# An antibody Fv against 7,8-dihydroneopterin aldolase

The starting design is an antibody Fv that sits across helix, strand and loop residues of 7,8-dihydroneopterin aldolase, a folate biosynthesis enzyme from Gammaproteobacteria. All structures and outcomes here are predictions, with no experimental measurements behind them.

Target sequence: MDTVLIEGLALEAVIGVYKWEQQIHQRLLLDLELGCDIARAARDDDLSATLDYAAISARLQKFCNEHRFELVETFAERMAELLQQAFGVTWVRLTLRKPGAVVDAAFVGIRIERGQREG

Starting design: VH: QVQLVESGGGVVRPGRSLRLSCAASGFDFSSYDFNWVRQAPGKGLEWVAYISRSGHRKYYRDSVKGRFTISRDDSKNTLYLQMNSLRTEDTAVYYCARTDLPEINEFFWYKVMGVWGLGTTVTVSS VL: DIVMTQSPLSLSVTPGEPASISCRSSQSLLVPGGLTLLDWYLQKPGHSPQLLIYLGSNRFSGVPDRFSGSGSGTEYTLKISRVEAEDVGVYYCMQTFQLPRTFGQGTKLEIK

The predicted pose of the binder on its target:
């Protein structure tokens, strides 16, 4: 299955279980793999058959501005739902990283996969 | 120049309502969170309310919950505080304050009240 | 709510001399990474507050280096190495560890 990549997308969010985490903004790092038919878009040079990377990125930052969650799991789940509902993405693999959360780790995070992967 | 100017203060009897405005200029209003902070005559500072840059997250001190509503209109670059059921203990100078986000490191930004308005006076007396 | 207690509530200082203001919190403001969620504000006479120090020890933009902050646990100190006439006003500590954000009662600095 062909995929479109958005990797290393930096998002600014308020996230975490502790009260003091509401007083800071944290960088989250997002890697996305999005199922799409690259051959179809390329054959016809059809903008409507491809994904709008700028719109996706802007919408995800808007989502981060609107919401605060305690768990990265919840955040990842809701972003996957948003991608499927708002952009018609039928399959997504999403990796969300929270760097700086553990002293001895580069990041903690979650990877989820949602929807139907073809091929 | 970056500026915040409050208005809408006045003298009112207990139980009445006022709406405060904070007009912003010199910066991208939609990119910032805001606070209201008040100061009773001869007293110290007291945080009142907060609104996120999206307008979706709002927080209040307990003594004003249910009576005060913070809001923003990004098309007018204006922050509001609707104050209902006013009490004599709400008498204060009210400041709006912009939340600035100095970077701690590449992963964290810290919320500070870096830009303050001039204040508007609310007096609640019978 | 976190209670912030300042001392002294008032001090009078000869210009050029140091000043020290203490702030105590009802619980620790320390979080992982060694960060202390405490800010210092100055309100000059007839003016709105202005930020001086954030995260216990970081000077905000434009704040002279004669101002310094320190402390840990529940005890915090703002120091002015050489007081100038423009430093007159009321100093407030404020915790940002949790909502509601709470200020100390203020310390009035005057020139002798």
């Amino acid at each position: 299955m062909d995929t479109v990549l958005i990797e290393g997308l930096a998002l600014e969010a308020v996230i975490g279980v502790y009260k003091w985490e509401q007083q800071i903004h944290q960088r989250l790092l997002l890697d996305l793999e999005l199922g799409c038919d690259i051959a179809r878009a390329a054959r016809d040079d059809d903008l409507s058959a491809t994904l709008d990377y700028a719109a996706i990125s802007a919408r995800l930052q808007k989502f981060c501005n609107e919401h605060r969650f305690e768990l990265v799991e919840t955040f990842a789940e809701r972003m996957a739902e948003l991608l499927q509902q708002a952009f018609g993405v039928t399959w997504v693999r999403l990796t969300l990283r929270k760097p700086g959360a553990v002293v001895d780790a580069a990041f903690v995070g979650i990877r989820i996969e949602r929807g139907q992967r073809e091929g | 120049q970056v500026q915040l100017v409050e208005s809408g203060g006045g003298v009112v009897r207990p139980g009445r309502s006022l709406r405060l405005s904070c007009a912003a200029s010199g910066f991208d209003f939609s990119s910032y969170d805001f606070n209201w902070v008040r100061q009773a005559p001869g007293k110290g500072l007291e945080w009142v309310a907060y609104i996120s840059r999206s307008g979706h997250r709002k927080y209040y001190r307990d003594s004003v919950k249910g009576r005060f509503t913070i809001s923003r209109d990004d098309s007018k670059n204006t922050l509001y505080l609707q104050m209902n059921s006013l009490r004599t203990e709400d008498t204060a100078v009210y400041y709006c304050a912009r939340t600035d986000l100095p970077e701690i490191n590449e992963f964290f930004w810290y919320k500070v009240m870096g830009v303050w308005g001039l204040g508007t006076t609310v007096t609640v007396s019978s | 709510d976190i209670v912030m207690t300042q001392s002294p509530l008032s001090l009078s200082v000869t210009p050029g001399e140091p000043a020290s203001i203490s702030c105590r919190s009802s619980q620790s403001l320390l979080v992982p990474g060694g960060l202390t969620l405490l800010d210092w504000y100055l309100q000059k006479p007839g003016h709105s507050p202005q930020l001086l120090i954030y995260l216990g020890s970081n000077r905000f933009s434009g704040v002279p280096d004669r101002f310094s902050g320190s402390g840990s646990g529940t005890e915090y100190t703002l120091k002015i190495s050489r007081v100038e006439a423009e430093d007159v006003g009321v100093y407030y500590c404020m915790q940002t560890f949790q909502l509601p954000r709470t200020f100390g009662q203020g310390t009035k600095l005057e020139i002798k």

Binder residues carry H: for the heavy chain or L: for the light chain, and target residues have no prefix. Numbering is sequential along each chain and follows no antibody scheme.

CDR-H3 lies along a target strand, with backbone hydrogen bonds from H:Phe107 to Arg27, H:Trp109 to His25 and H:Lys111 to nearby Gln23. Within this stretch, H:Phe108 rests against Ile24, Gln26 and Gly100. CDR-H2 covers Asn65, Glu66 and Arg68, and its H:Arg53 forms a salt bridge with Glu12. On the light chain, L:Val31, L:Pro32, L:Leu37 and L:Phe97 gather around Trp20.

## CDR-H2 and its neighbouring loops

Round 1 combines H:R57I + H:F108R + L:L37M, and the variant is far inferior to the start by the score. The original residues touch Arg68, the Ile24 patch and Trp20, respectively. The variant cannot be placed reliably on the target, so its contacts are unknown. Putting a charge where a phenyl ring sat is a plausible cause, but this round cannot separate the three mutations. None is kept.

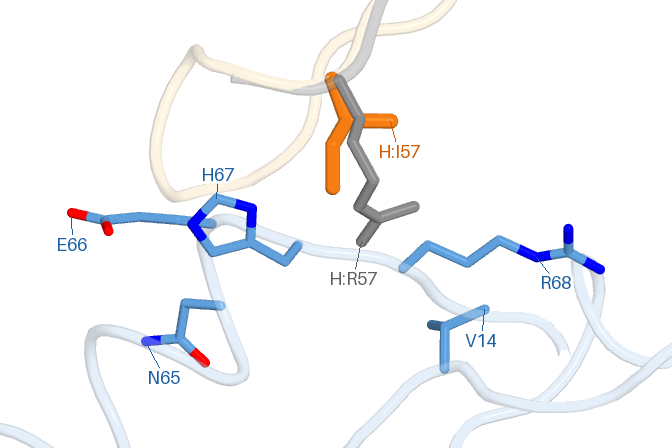
H:R57I, with the variant laid onto the earlier pose, shows the old side chain in gray, the new one in orange and target residues Val14 and Asn65 to Arg68 in blue. Here and below, any dashes link polar atoms that lie close in one sampled model; a bond that most other predictions lack is treated as absent in the text.

Round 2 takes H:R57I alone, which is expected to enhance affinity. Arginine here touches only Arg68, whereas isoleucine lies against Glu66, His67 and Arg68. The benefit probably comes from broader packing and from removing a positive charge beside Arg68. It comes despite changes at H:Lys111, which loses its hydrogen bonds to Gln22 and Gln23 and now has its own charge near Arg68. This variant becomes the current lead.

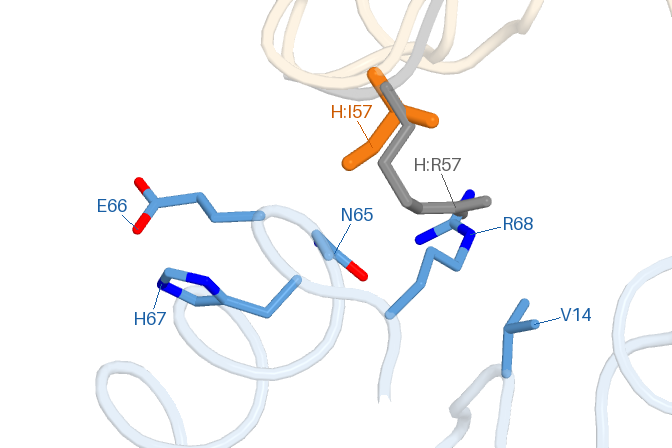
H:R57I is shown with target residues Val14, Asn65, Glu66, His67 and Arg68.

In round 3, H:S54Y + L:F97I + L:L99S is expected to reduce affinity. H:Tyr54 still hydrogen-bonds to Asn65, but gives up serine's bond to the backbone and its contact with Glu66. In CDR-L3, L:Ile97 only grazes Lys19 and Trp20, where phenylalanine rested on the indole, and L:Ser99 loses a faint contact with Gln23. Thinner packing around Trp20 may matter, though no single mutation can be blamed. The lead stands.

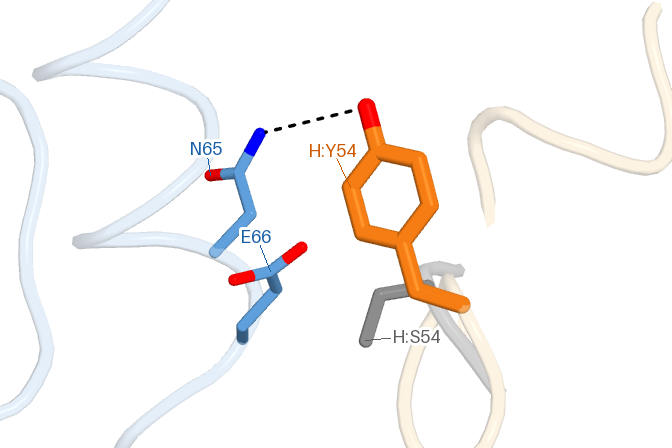
H:S54Y is shown beside target residues Asn65 and Glu66.

Round 4 tries H:S54T, which scores about level with the current lead. Threonine stays against Asn65 and Glu66 but lacks the hydrogen bond to the Asn65 backbone. Elsewhere, H:Glu103 gains a salt bridge to Arg27 and H:Lys111 leaves Gln23. Either the serine bond contributes little or these changes offset it. Serine stays.

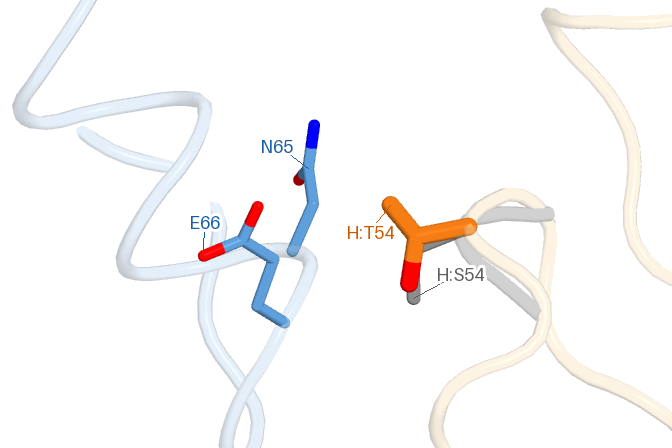
H:S54T is drawn with target residues Asn65 and Glu66.

## The light chain at Trp20 and Gln23

Round 5 makes L:V31T in CDR-L1, and the result is inferior by the score. Threonine has nearly the shape of valine, with a hydroxyl replacing one methyl, and both contact Trp20. The only contact lost is a distant one between H:Trp109 and Glu12, so the contacts do not readily explain the decline. Valine is retained.

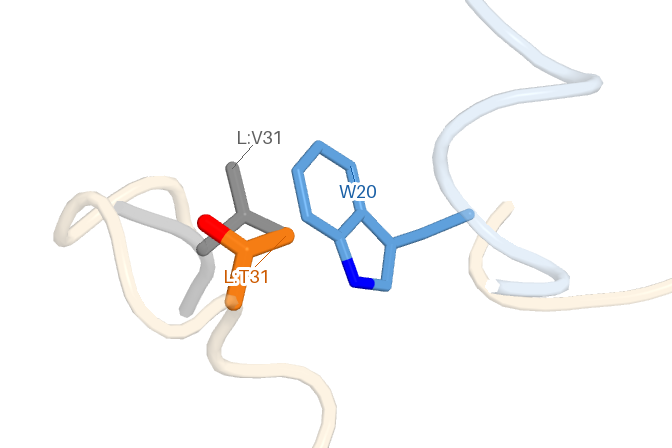
L:V31T is shown next to the target's Trp20.

Round 6 changes the adjacent residue with L:P32N, which is expected to reduce affinity. The proline ring lies against Trp20, while asparagine only brushes it. Proline pairs well with aromatic faces and restrains a loop, so in this setting asparagine may fail to hold the position against the indole. The mutation is set aside.

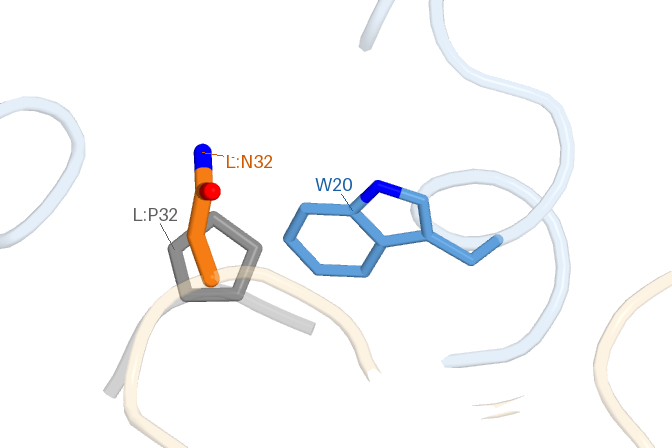
L:P32N is drawn with the target's Trp20.

Round 7 introduces L:T96N in CDR-L3 and is superior by the score. Threonine scarcely reaches Gln23, but asparagine settles against it, a reasonable pairing of two polar amides. H:Lys111 also regains its hydrogen bonds to the backbones of Gln22 and Gln23, while H:Trp109 loses contact with Glu12 and Gln26. Better seating around Gln23 is a likely explanation. The current lead now carries H:R57I + L:T96N.

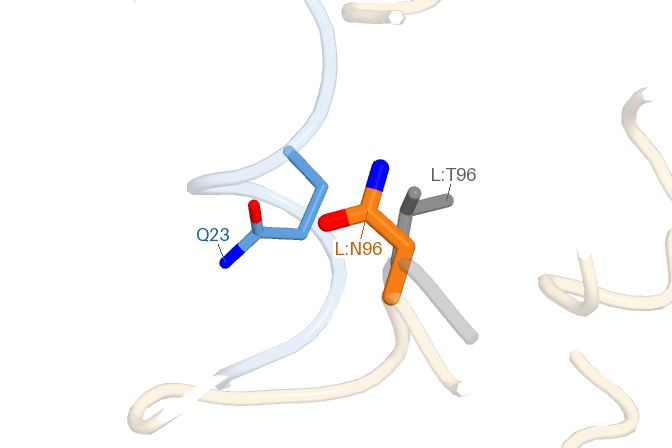
L:T96N is shown beside the target's Gln23.

In round 8, L:L37M in CDR-L1 is expected to enhance affinity. Leucine in the current lead touches Trp20 and Gln23, and methionine touches only Trp20, so added contacts do not account for the gain. A flexible, unbranched chain with a polarizable sulfur may simply fit the indole better. The mutation joins the lead.

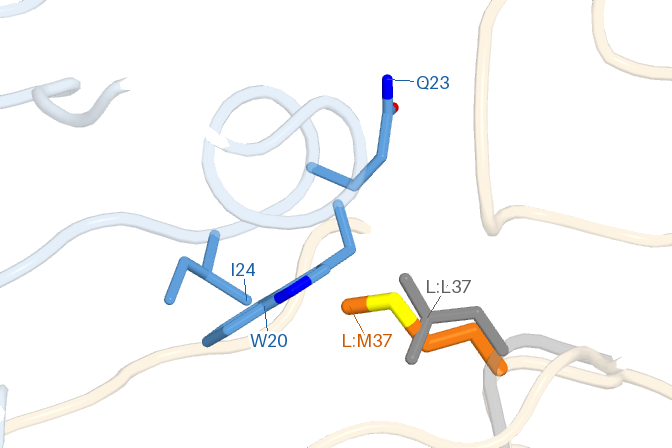
L:L37M is shown among target residues Trp20, Gln23 and Ile24.

Round 9 repeats L:V31T on this updated lead, and predicted affinity is essentially unchanged. Threonine again keeps the Trp20 contact. L:Met37 picks up Gln23, while H:Phe107 and H:Lys111 lose their packing against Arg27 and His25, respectively. Comparison with round 5 suggests that the cost of the hydroxyl depends on its surroundings. It helps in neither setting, and valine stays.

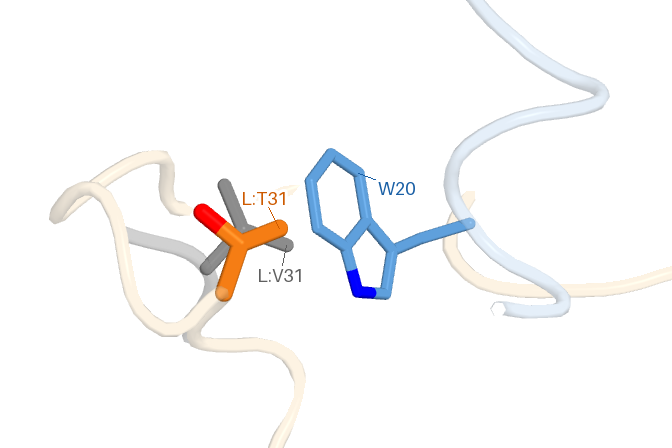
L:V31T is pictured with the target's Trp20.

## CDR-H3 along the target strand

Round 10 tests H:W109T, which is inferior to the current lead by the score. The backbone hydrogen bond to His25 survives, but threonine cannot reproduce the indole's coverage of His25 and Arg27. Neighbouring contacts go too: H:Glu106 loses its backbone bond to Arg27, H:Phe107 its packing on that residue, and H:Lys111 its contact with His25. The large ring appears to support the surrounding loop as well as cover the strand, and it is retained.

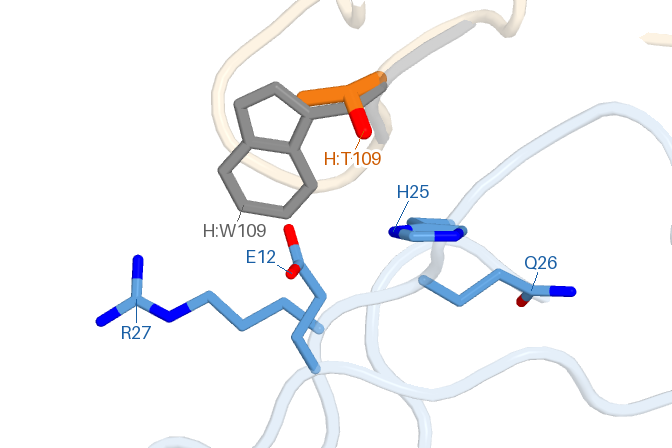
H:W109T is shown with target residues Glu12, His25, Gln26 and Arg27.

Round 11 makes H:F108N, which is expected to reduce affinity sharply. Phenylalanine spans Ile24, Gln26 and Gly100, whereas the asparagine variant yields no trustworthy pose. A small polar amide is probably a poor substitute for a broad nonpolar ring at this patch. Because this mutation stands alone, it also strengthens the suspicion that H:F108R caused the decline in round 1. The lead is unchanged.

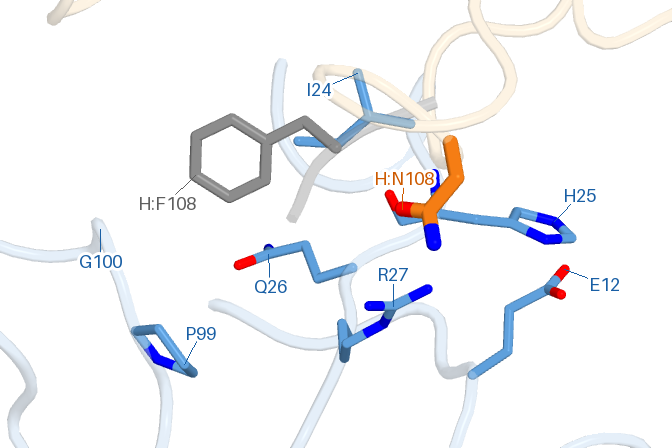
H:F108N, with the variant laid onto the earlier pose, is shown with target residues including Ile24, Gln26, Pro99 and Gly100.

## The flanks at Glu12 and Trp20

Round 12 brings H:R53K to CDR-H2, and the score hardly moves. Arginine makes a salt bridge with Glu12 and a hydrogen bond to Asn65, while lysine merely rests against Asn65. Those polar bonds seem to add little net benefit, perhaps because forming them means giving up interactions with water. Arginine remains.

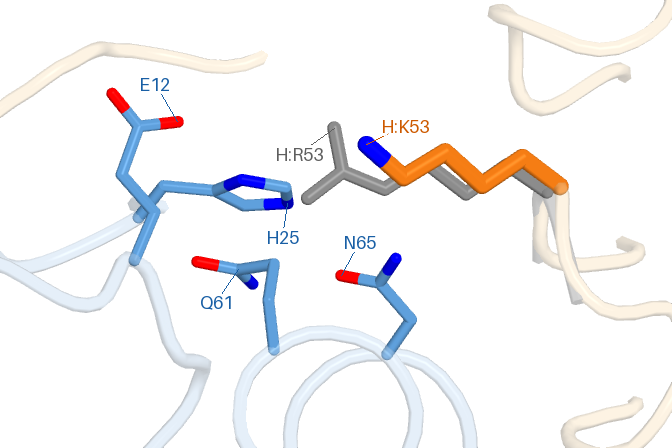
H:R53K is shown with target residues Glu12, His25, Gln61 and Asn65.

In round 13, L:M37I is inferior by the score. Methionine reaches Trp20, but isoleucine makes no lasting contact with the target. Leucine, methionine and isoleucine are all hydrophobic, so their differences probably reflect shape and reach. Isoleucine branches next to the backbone and may hold its bulk too far from the indole. Methionine stays.

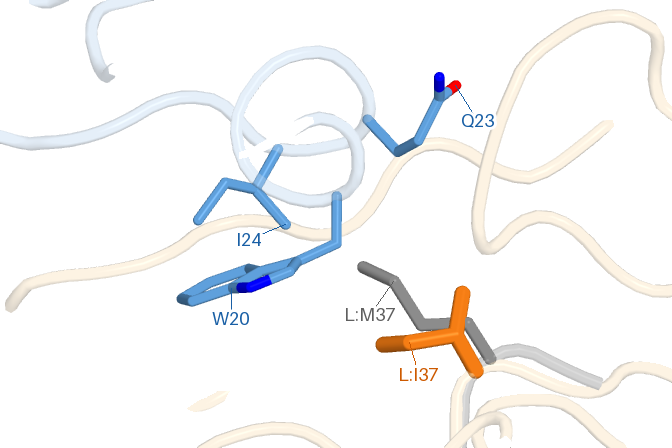
L:M37I is drawn with target residues Trp20, Gln23 and Ile24.

## CDR-H3 together with CDR-L1

Round 14 combines H:F108M + H:K111S + L:V31T, and is expected to reduce affinity greatly. In the current lead, these positions contact the Ile24 patch, the stretch around Gln23, and Trp20, respectively. The variant has no reliable placement to compare with that. L:V31T was neutral on this lead, and every variant so far lacking H:Phe108 has fared very poorly, which points toward loss of the ring without isolating it. The combination is dropped.

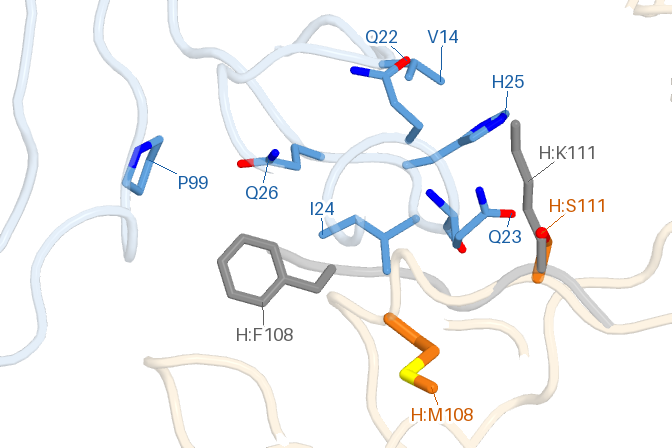
H:K111S and H:F108M, with the variant laid onto the earlier pose, are shown with target residues Val14, Gln22 to Gln26 and Pro99.

Round 15 combines H:F107N + H:K111S + L:P32N, and is superior by the score. H:Asn107 keeps the backbone bond to Arg27 and the contact with Pro99, though it no longer packs against Arg27. H:Ser111 keeps the backbone pairing with Gln23 and adds a hydrogen bond to that residue's backbone, giving up lysine's contacts with Gln22 and His25. L:Asn32 now lies against Trp20, as it did not in round 6.

Elsewhere, H:Tyr110 and L:Met37 both gain contact with Ile24, and H:Glu106 loses its bond to Arg27. A small neutral residue at H:111 may let the loops settle closer, but the gain can only be assigned to the whole set. All three mutations enter the current lead.

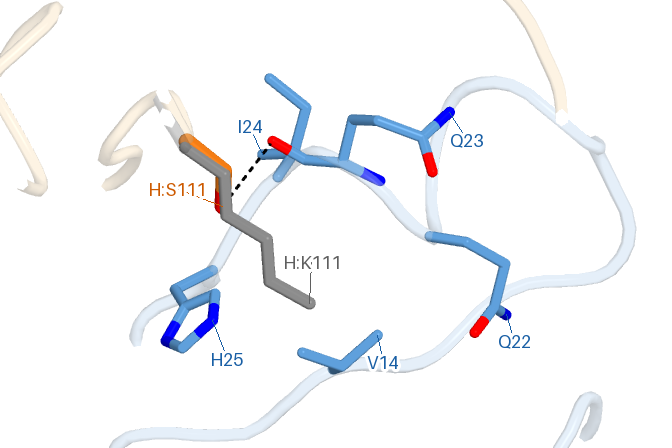
H:K111S is shown with target residues Val14, Gln22, Gln23, Ile24 and His25.

## Around Arg68 and Gln22

Round 16 tries H:S52T + H:H56E + L:R101Y, with no appreciable change in expected affinity. H:Thr52 skims Asn65 and Arg68 just as serine does. H:Glu56 keeps histidine's contact with Glu66 despite the like charge. L:Tyr101 turns a marginal contact with Gln23 into a hydrogen bond, while packing is lost between H:Tyr50 and Arg68 and between H:Ser111 and Gln23. Gains and losses may cancel, and the set is not adopted.

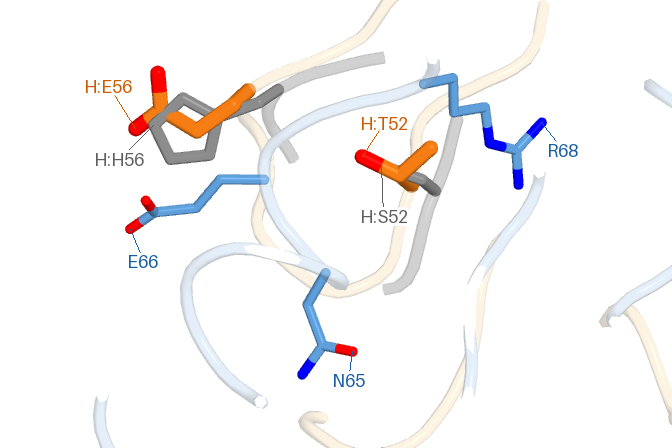
H:S52T and H:H56E are shown with target residues Asn65, Glu66 and Arg68.

Round 17 makes H:Y59D in CDR-H2, which is expected to reduce affinity. Tyrosine hydrogen-bonds to Gln22, whereas aspartate forms a salt bridge with Arg68. At the same time, H:Tyr50 loses both its hydrogen bond and its packing with Arg68, and H:Tyr110 leaves Ile24, although H:Trp109 gains contact with Glu12. The new charge pair seems to displace more useful interactions than it supplies. Tyrosine is kept.

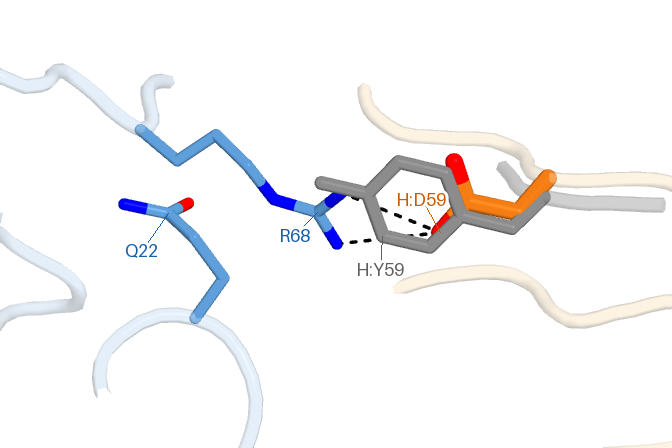
H:Y59D is shown with target residues Gln22 and Arg68.

## The whole interface

The best design is the lead from round 15, carrying H:R57I + H:F107N + H:K111S + L:P32N + L:L37M + L:T96N. It is far superior to the start by the score, and its interface is predicted with confidence.

Final design: VH: QVQLVESGGGVVRPGRSLRLSCAASGFDFSSYDFNWVRQAPGKGLEWVAYISRSGHIKYYRDSVKGRFTISRDDSKNTLYLQMNSLRTEDTAVYYCARTDLPEINENFWYSVMGVWGLGTTVTVSS VL: DIVMTQSPLSLSVTPGEPASISCRSSQSLLVNGGLTMLDWYLQKPGHSPQLLIYLGSNRFSGVPDRFSGSGSGTEYTLKISRVEAEDVGVYYCMQNFQLPRTFGQGTKLEIK

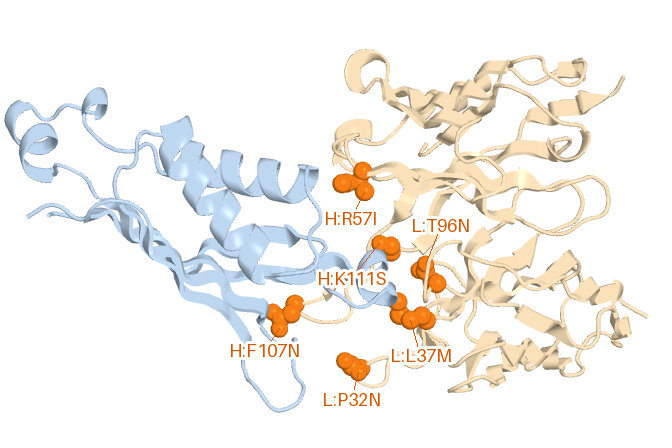
The final complex is shown with the target in pale blue, the binder in pale orange and the side chains that differ from the start as orange spheres.

The predictions favor a binder whose CDR-H3 backbone pairs with Gln23, His25 and Arg27, supported by two aromatic side chains: phenylalanine at H:108 over Ile24, Gln26 and Gly100, and tryptophan at H:109 over His25 and Arg27. The flanking positions H:107 and H:111 keep their backbone bonds with smaller polar residues, at least in the combination tested.

Around Trp20, they favor flexible methionine at L:37, valine at L:31 and probably an aromatic ring at L:97, while asparagine at L:32 depends on context. Gln23 is suited by asparagine at L:96. Near His67 and Arg68, isoleucine is preferred to arginine at H:57, with the tyrosines at H:50 and H:59 supplying hydrogen bonds to Arg68 and Gln22. Conservative changes at H:53 and H:54 are tolerated.

Above all, the predictions argue against replacing H:Phe108. They also disfavor shrinking H:Trp109, placing isoleucine at L:37, and trading the tyrosine contacts around Arg68 for a salt bridge.